Recognition of a Mixed Polar and Greasy Helix by a Small Helical Binder

The target is an EthD domain-containing protein from Alphaproteobacteria, and the site of interest lies along one of its helices. The chemical problem is a mixed surface. Valine and leucine offer a small greasy patch, but around them stand threonines, a glutamine, a lysine, a histidine and a glycine. A binder must cover the greasy part while giving the polar groups suitable partners. The effects on binding described here are computed from modeled structures, as are the structures themselves, and none has been tested by experiment.

Target sequence: MYKIMWLLRRKPGISLEQFRHHYETTHSVLGQKYLGHLIESYVRNYDLANAEGAEPAARTSGFDCITEWVLPDEGAMDEIMRILHDPVIGKLFHEDEEHFLDRNSVTLVRCDSRDTGSGDGAETLRLFAKQT

Starting binder sequence: MARKLSKRQFRKVIRKIKRNVSEDEDLDETKKTQLLNLLGFLLRQAESGNFRLALRFLTKEEIKLLEKYVDDEYSKGVIKEVFEAFEEYKKEQ

Structure prediction before any mutation:
């Protein structure tokens, strides 16, 4: 398992709602079409503190979305980068990103993930059932 | 639009096309891989509950390629509805 986080900020001048709408209806679908066969899990995590109408946050992450990829191995990441550097496919992604993304702030995190787990779900449920 | 095209009908036909593509021994391996990846995309979008959105991301050439691998009237009817939905979205652009 190989985990990637993309730390993303919205294009200046658009709302979080506009950023999320474009990502969910267009960019993520483009990603699924060309990269989805290499990605085991593709999750977009939007920071609720940045939404319009949210209470002013004393502290924010500095990003509008943290996109999570779970890949089978680093070889899948190498292949993804090869596809994104293809002149035709790369242009599609670049042009779509110009609609919603602050491309200068994109930050890649290659994760050394440590999972404690939550145990067997059945065992967890039995423990809670004893309390009630 | 694809008013009568159901998620179930779509998945059934795409799985059949995937099988036919997999069994085509004369198809170039690079092209076979690309087509199987496209079919995988369509199946994943169907499972996530909005395959109609995925249709907007097909090209005319991709739809015609899918048509080459249908071999019964039911599947042809479903793919015709896919093409009609694609043309309707394209016209609205």
């Amino acid at each position: 398992m190989y985990k990637i986080m993309w730390l993303l900020r919205r294009k200046p001048g658009i709302s979080l709602e506009q950023f999320r709408h474009h990502y969910e209806t267009t960019h993520s679908v483009l990603g699924q079409k060309y990269l989805g066969h290499l990605i085991e899990s593709y999750v977009r995590n939007y920071d609720l503190a940045n939404a319009e109408g949210a209470e002013p946050a004393a502290r924010t992450s500095g990003f509008d979305c943290i996109t999570e990829w779970v890949l089978p191995d680093e070889g899948a990441m190498d292949e993804i980068m090869r596809i994104l550097h293809d002149p035709v496919i790369g242009k599609l992604f670049h042009e779509d990103e110009e609609h919603f993304l602050d491309r200068n702030s994109v930050t890649l995190v290659r994760c050394d993930s440590r999972d404690t787990g939550s145990g067997d779900g059945a065992e967890t449920l039995r423990l809670f059932a004893k309390q009630t | 639009m694809a008013r009568k095209l159901s998620k179930r009908q779509f998945r059934k036909v795409i799985r059949k096309i995937k099988r036919n593509v997999s069994e085509d021994e004369d198809l170039d391996e690079t092209k076979k891989t690309q087509l199987l990846n496209l079919l995988g995309f369509l199946l994943r979008q169907a499972e996530s509950g909005n395959f109609r959105l995925a249709l907007r991301f097909l090209t005319k050439e991709e739809i015609k390629l899918l048509e080459k691998y249908v071999d019964d009237e039911y599947s042809k009817g479903v793919i015709k509805e896919v093409f009609e939905a694609f043309e309707e979205y394209k016209k609205e652009q």

The binder is a 93-residue helical minibinder. In its starting model, Phe41 and Arg44 on helix 2 and Leu53 and Phe57 on helix 3 meet the target. Phe41 lies against the target's Val29, Gln32 and Lys33; Phe57 covers Thr26, Val29 and Leu30, while its backbone hydrogen-bonds to Lys33. Arg44 hydrogen-bonds to the backbone of Gln32 and rests on Gly36. Asn37 pairs with the target's His37, Leu53 touches Thr25 and Val29, and Glu62 on helix 4 forms a salt bridge with Lys33. This binder is the first current lead.

The first design carries glutamate in place of Arg8, on helix 1. In comparison to the current lead, it shows no predicted change in affinity for the target. Arg8 has no lasting contact with the target, and neither does Glu8. Reversing the charge probably matters little because the residue takes no part in the interface. The lead is unchanged.

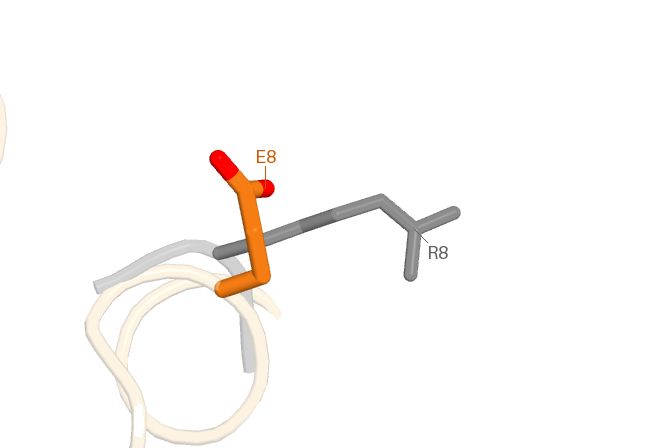
Glutamate in place of Arg8, with the old side chain gray and the new one orange; no target residue (blue in these close-ups) is near enough to be drawn. Throughout, dashed lines are the polar contacts of just the one model drawn; the description keeps to bonds found in a majority of the models.

The next design combines glycine in place of Met1, aspartate in place of Leu53 and lysine in place of Arg56. For this set, the model expects binding to hold. Leu53 gives up its contacts with the target's Thr25 and Val29, and Asp53 makes no steady ones. Lys56, also on helix 3, lightly touches Thr25 and Thr26, where Arg56 had no steady contact; that may offset part of the loss. Residue 1 stays clear of the target. The lead remains the starting binder.

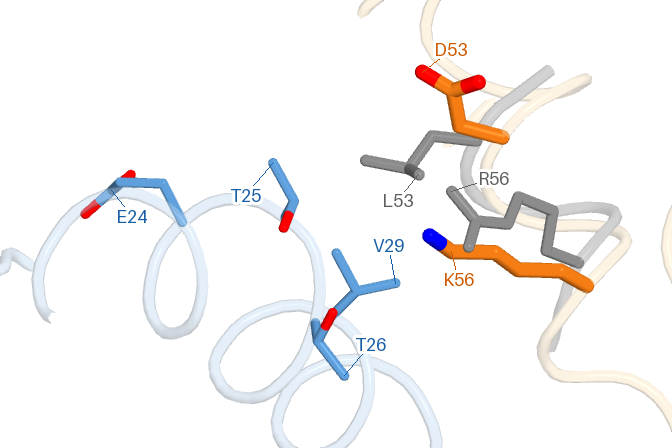
Aspartate in place of Leu53 and lysine in place of Arg56, near the target's Glu24, Thr25, Thr26 and Val29.

Three aspartates come next, in place of Asn37, Arg44 and Glu62. This variant will presumably show far weaker binding than the current lead, by the model's estimate. The old residues held His37, Gln32, Gly36 and Lys33 of the target; with the aspartates, the model finds no dependable arrangement of the complex. A likely factor is that aspartate has neither the positive charge nor the length of Arg44, though the three mutations cannot be judged separately. The lead is kept.

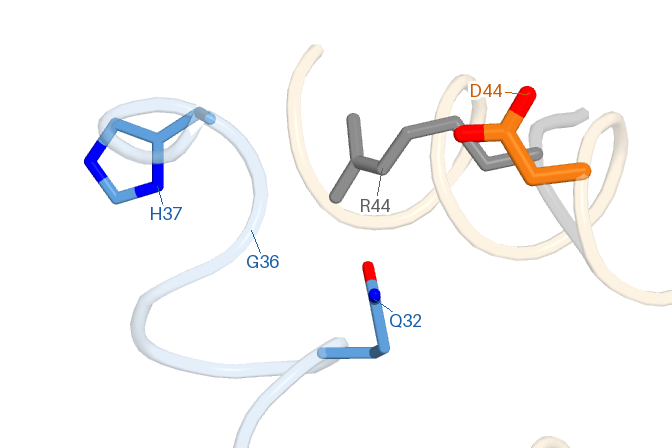
Aspartate in place of Arg44, laid onto the earlier design's pose, near the target's Gln32, Gly36 and His37.

Another design has glutamine in place of Ser48, glutamine in place of Asn50 and lysine in place of Arg56. In this model, the set appears to leave the binder better at binding the target. Ser48, on helix 2, had no steady contact, whereas Gln48 just reaches the target's Gln32, perhaps because its side chain is longer. Residues 50 and 56 still make no steady contact, so the contacts explain little of the gain. All three mutations are carried forward in a new current lead.

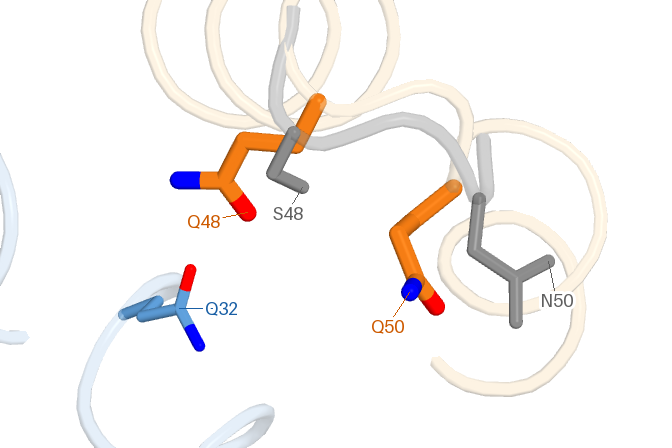
Glutamine in place of Ser48 and of Asn50, near the target's Gln32.

On this lead, the following design places arginine at Asn37, methionine at Leu38, leucine at Gln45 and histidine at Glu62. If the binder undergoes these mutations, its complex with the target is predicted to form far less readily. Asn37 had paired with the target's His37, Gln45 had hydrogen-bonded to Gln32, and Leu38 had grazed Lys33. The variant yields no trustworthy pose. Losing the negative charge of Glu62 opposite Lys33 may contribute, but the four changes are not separated. The lead stands.

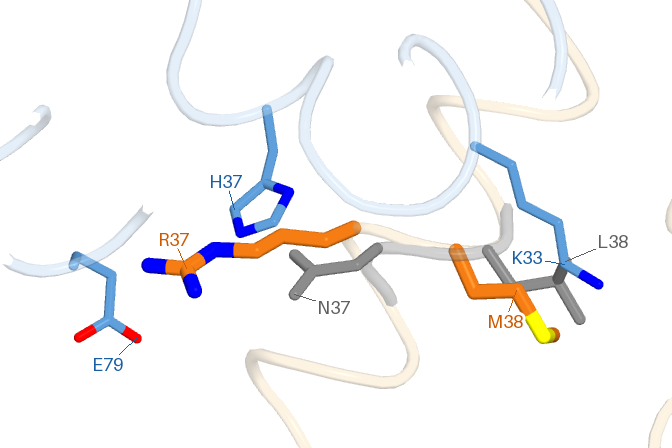
Arginine in place of Asn37 and methionine in place of Leu38, laid onto the earlier design's pose, near the target's Lys33, His37 and Glu79.

A single mutation follows: aspartate in place of Leu53. In comparison to the current lead, the binder carrying it shows a predicted loss of affinity for the target. Leu53 had rested on Val29; Asp53 finds no steady partner, and the hydrogen bond from Gln45 to the target's Gln32 disappears as well. In this setting, a charged side chain seems a poor replacement for a greasy one beside valine. Leu53 is retained.

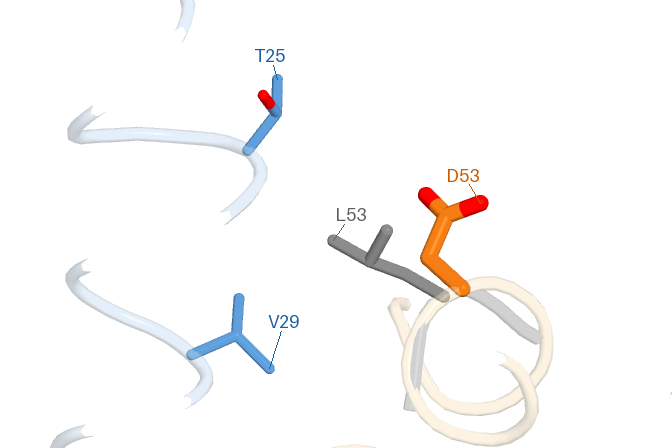
Aspartate in place of Leu53, near the target's Thr25 and Val29.

The next design carries lysine in place of Asn37, tyrosine in place of Arg44 and isoleucine in place of Phe57. For this combination, the model expects binding to fall sharply. The lead had used these positions to meet His37, the Gln32 backbone and Gly36, and the greasy patch around Val29 and Leu30. None of those contacts can be relied on in the variant. Isoleucine is greasy but lacks phenylalanine's flat aromatic ring, which may be part of the trouble. The mutations are dropped.

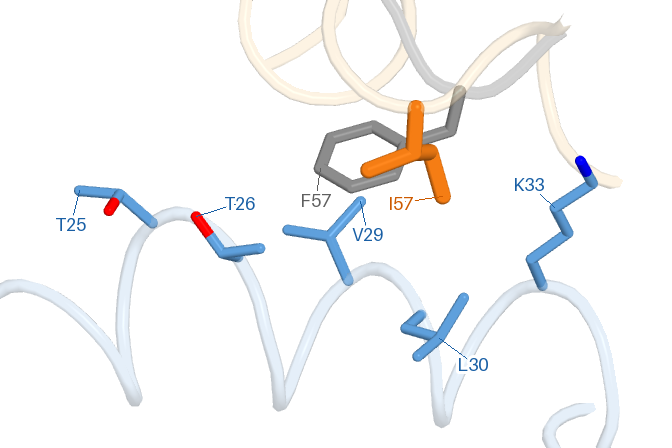
Isoleucine in place of Phe57, near the target's Thr25, Thr26, Val29, Leu30 and Lys33.

Now glutamine replaces both Phe57 and Glu62, and isoleucine replaces Leu58, in the loop after helix 3. The variant will presumably show far weaker binding than the current lead, as modelled. Phe57 had covered Thr26, Val29 and Leu30, Glu62 had bridged to Lys33, and Leu58 had only brushed that lysine. The complex is no longer placed with confidence. Glutamine is polar where Phe57 is greasy and neutral where Glu62 is charged, a plausible but unseparated cause. The lead does not change.

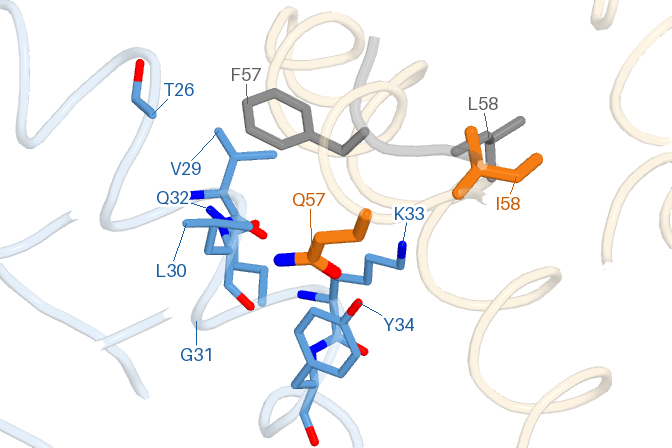
Glutamine in place of Phe57 and isoleucine in place of Leu58, laid onto the earlier design's pose, near the target's Thr26, Val29, Leu30, Gly31, Gln32, Lys33 and Tyr34.

A lone mutation on helix 2 puts methionine in place of Gln45. In this model, it appears to leave the binder better at binding the target. Gln45 had hydrogen-bonded to the target's Gln32; Met45 instead lies against Val29, while the neighboring Gln48 takes up a hydrogen bond to Gln32. The gain probably reflects a greasy side chain meeting a greasy residue without giving up the polar partner nearby. Met45 enters the current lead.

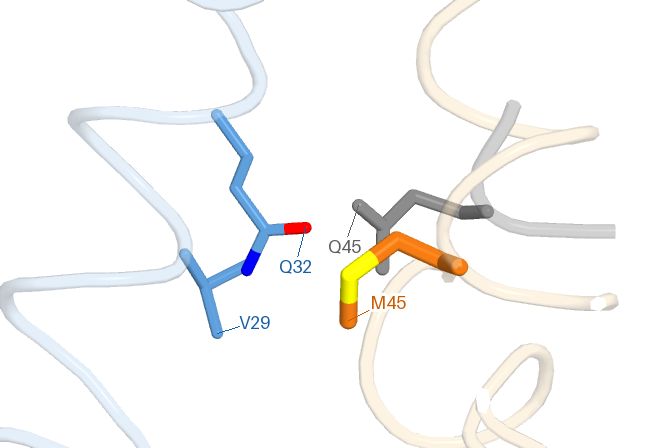
Methionine in place of Gln45, near the target's Val29 and Gln32.

Built on that lead, another design has aspartate in place of Asn37, arginine in place of Gln48 and tryptophan in place of Phe57. If the binder undergoes these mutations, its complex with the target is predicted to form about as readily. Asp37 still touches His37. Trp57 keeps the contacts of Phe57 and adds Asp96 and a hydrogen bond to the backbone of Thr26, perhaps because its aromatic side chain is larger. Arg48, however, only skims Gln32, losing the hydrogen bond of Gln48. The extra contacts bring no predicted advantage, and the lead is kept.

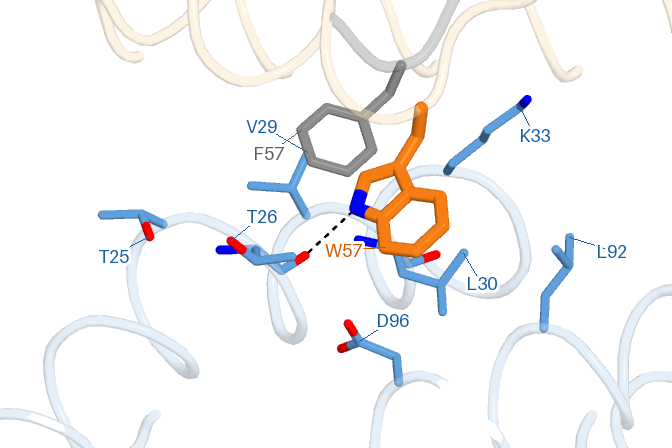
Tryptophan in place of Phe57, near the target's Thr25, Thr26, Val29, Leu30, Lys33, Leu92 and Asp96.

Tryptophan in place of Phe57 returns, now with leucine in place of Phe41, glutamate in place of Arg44 and glycine in place of Leu53. In comparison to the current lead, this binder shows a large predicted loss of affinity for the target. Phe41 had spanned Val29, Gln32 and Lys33, Arg44 had held Gln32 and Gly36, and Leu53 had touched Val29. The model gives no reliable pose for their replacements. Glycine has no side chain to cover valine, and glutamate reverses arginine's charge; either could contribute. The lead is unaltered.

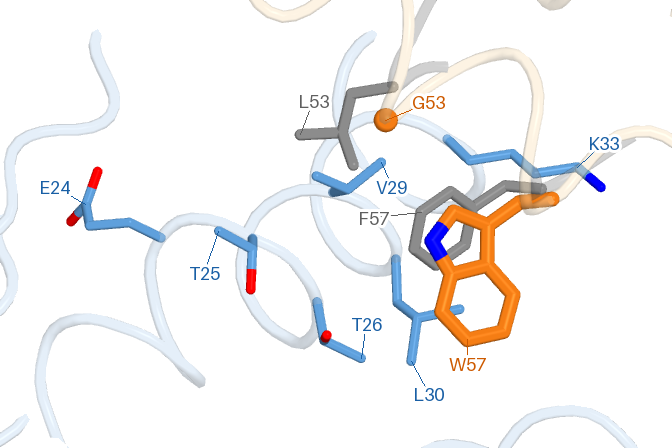
Tryptophan in place of Phe57 and glycine in place of Leu53, laid onto the earlier design's pose, near the target's Glu24, Thr25, Thr26, Val29, Leu30 and Lys33.

The next set is lysine in place of Arg3, methionine in place of Ile17 and aspartate in place of Leu53. For it, the model expects binding to hold. Asp53 exchanges Leu53's contact with Val29 for one with Thr25, a polar residue better matched to its charge. Gln50 gains a hydrogen bond to the backbone of Glu24 and Arg44 one to Gln32, but Gln48 loses its own. Residues 3 and 17 stay away from the target. These exchanges seem to balance, and the lead remains.

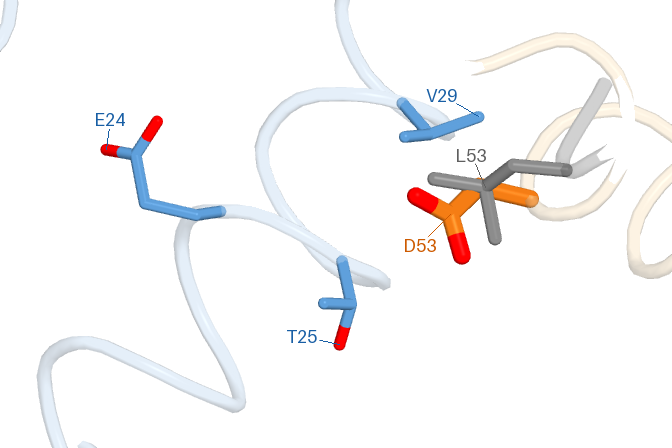
Aspartate in place of Leu53, near the target's Glu24, Thr25 and Val29.

A greasier combination has isoleucine in place of Gln48 and of Leu58, methionine in place of Leu53 and valine in place of Glu62. This variant will presumably show far weaker binding than the current lead, by prediction. Gln48 had hydrogen-bonded to Gln32 and Glu62 had bridged to Lys33; no convincing pose survives the changes. Isoleucine and valine cannot replace those polar and charged interactions, a probable contribution to the loss. The lead carries on without them.

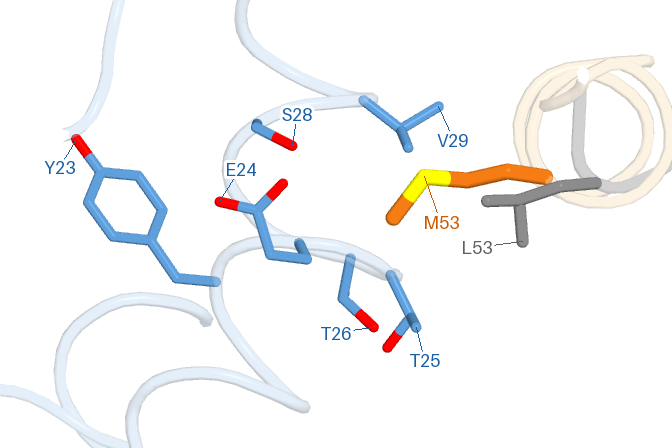
Methionine in place of Leu53, laid onto the earlier design's pose, near the target's Tyr23, Glu24, Thr25, Thr26, Ser28 and Val29.

Another design carries methionine in place of Arg15, arginine in place of Met45, lysine in place of Glu47 and histidine in place of Phe57. In this model, the set appears to leave the binder much worse at binding the target. Residues 15 and 47 had no steady contact, but Met45 had lain against Val29 and Phe57 against Thr26, Val29 and Leu30. The new complex is not confidently placed. Both contact positions become more polar beside a greasy patch, which may explain some of the loss. All four are set aside.

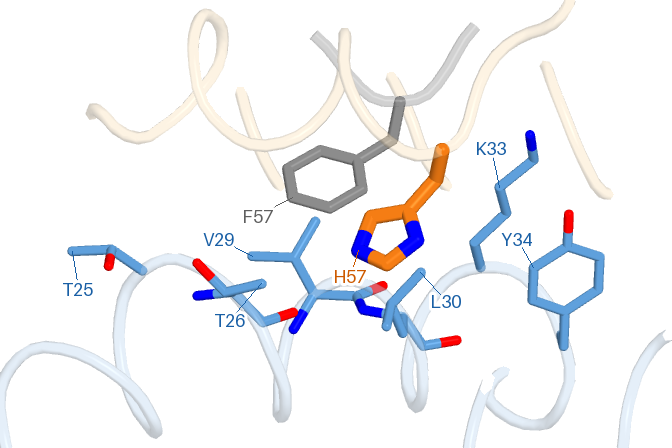
Histidine in place of Phe57, laid onto the earlier design's pose, near the target's Thr25, Thr26, Val29, Leu30, Lys33 and Tyr34.

Isoleucine in place of Leu5, aspartate in place of Leu53, alanine in place of Val70 and aspartate in place of Tyr74 are now combined. If the binder undergoes these mutations, its complex with the target is predicted to form more readily. Asp53 touches both Thr25 and Val29. Met45 also reaches Gln32, Gln50 hydrogen-bonds to the backbone of Glu24, and Lys56 to that of Thr25. More polar partnerships at this end of the site may help, though residues 5, 70 and 74 make no steady contact and their share is unknown. All four mutations join the current lead.

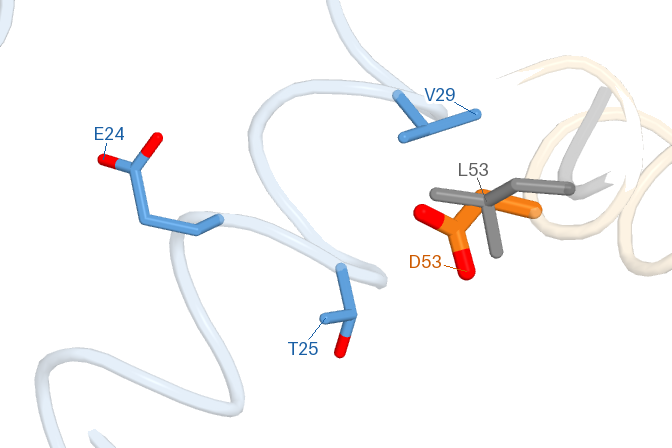
Aspartate in place of Leu53, near the target's Glu24, Thr25 and Val29.

From there, a design takes valine in place of Ala2, aspartate in place of Gln34 and methionine in place of Lys60. In comparison to the current lead, it shows no predicted change in affinity for the target. None of the three positions has a steady contact before or after. Arg44 gains a hydrogen bond to Gln32 while Gln48 loses one, an exchange that probably leaves little net effect. The lead is retained.

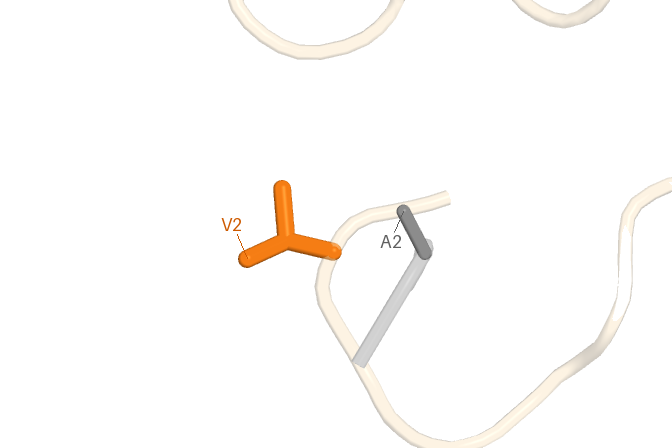
Valine in place of Ala2; no target residue is near enough to be drawn.

The following design has isoleucine in place of Leu38, lysine in place of Arg44, tryptophan in place of Asp53 and leucine in place of Glu62. For this group, the model expects binding to fall steeply. Asp53 had touched Thr25 and Val29, Arg44 had held Gln32 and Gly36, and Glu62 had bridged to Lys33. The variant has no well-defined pose. Leucine cannot form a salt bridge with Lys33, one likely weakness among several inseparable changes. The lead keeps its original residues here.

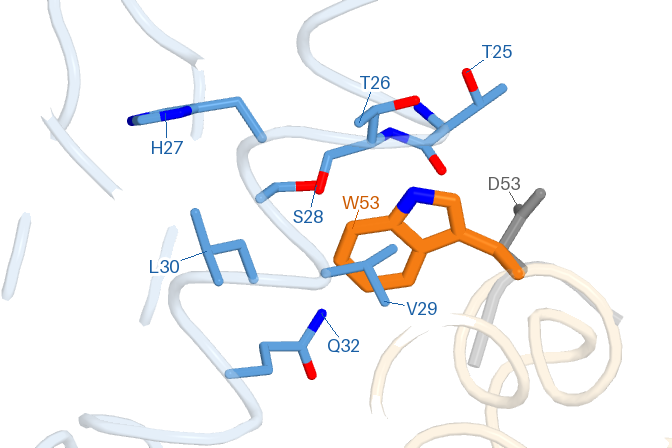
Tryptophan in place of Asp53, laid onto the earlier design's pose, near the target's Thr25, Thr26, His27, Ser28, Val29, Leu30 and Gln32.

Next come threonine in place of Phe41, tyrosine in place of Met45, leucine in place of Gln48 and valine in place of Phe57. The variant will presumably show far weaker binding than the current lead, according to the model. Phe41, Met45 and Phe57 had together covered Val29, with Phe57 also on Leu30, and Gln48 had hydrogen-bonded to Gln32. No firm pose remains. Threonine and valine are much smaller than phenylalanine, so poorer cover of the greasy patch is a reasonable inference. The lead is untouched.

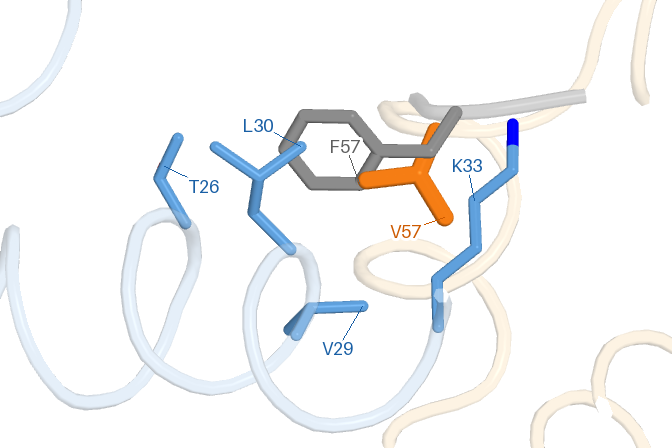
Valine in place of Phe57, near the target's Thr26, Val29, Leu30 and Lys33.

One more mutation puts lysine in place of Thr30, at helix 2. In this model, it appears to leave the binder no better or worse at binding the target. Neither Thr30 nor Lys30 has a steady contact, and the added positive charge probably lies too far from the interface to matter. The lead stays as it was.

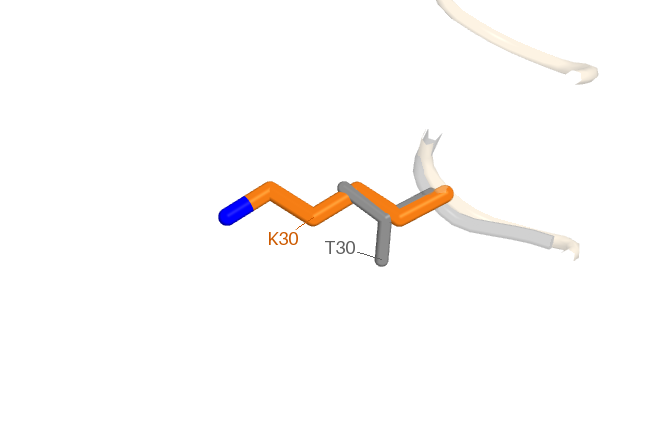
Lysine in place of Thr30; no target residue is near enough to be drawn.

The best design overall is therefore the one that gained Ile5, Asp53, Ala70 and Asp74 on top of Met45, Gln48, Gln50 and Lys56. It is predicted to bind far better than the starting binder.

Final binder sequence: MARKISKRQFRKVIRKIKRNVSEDEDLDETKKTQLLNLLGFLLRMAEQGQFRDALKFLTKEEIKLLEKYADDEDSKGVIKEVFEAFEEYKKEQ

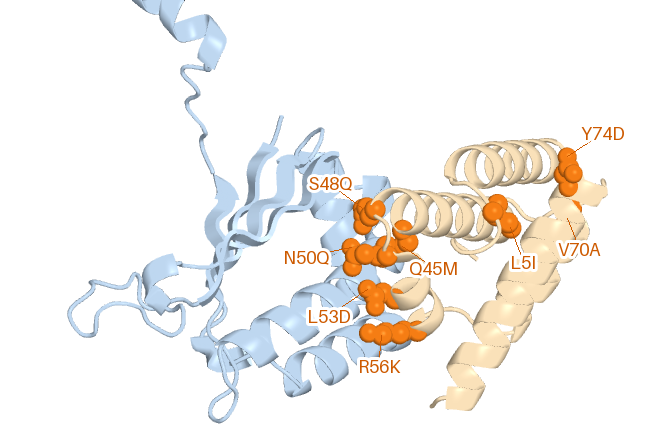
The whole final complex, with the target pale blue, the binder pale orange and the side chains that differ from the start shown as orange spheres.

For this target, the predictions favor a greasy, largely aromatic core framed by polar contacts. Phe41 and Phe57 cover the patch around Val29 and Leu30. At position 57, tryptophan holds in one combination, while isoleucine, valine, glutamine and histidine appear only in sets that fail. Met45 has the clearest support, since it improves the prediction alone.

Around that core, the predictions favor keeping Arg44 for Gln32 and Gly36, and Glu62 for the positive charge of Lys33. Every set that changes either one fares far worse, though none isolates it. Gln48 suits Gln32; arginine there is tolerated in one set, whereas isoleucine and leucine occur only in failing ones. Near His37, asparagine is the safe choice: aspartate holds in one set and fails in another, and lysine and arginine appear only in failures.

Position 53 depends on its surroundings. Aspartate alone weakens an earlier lead, yet it is part of the final improvement, where Gln50 and Lys56 reach the backbone of Glu24 and Thr25. Glycine, methionine and tryptophan there appear only in failing sets. What to avoid, then, is trading away the aromatic cover, the arginine or the acidic partner of Lys33, especially several at once. Changes far from the interface, such as those at positions 8 and 30, are expected to do little.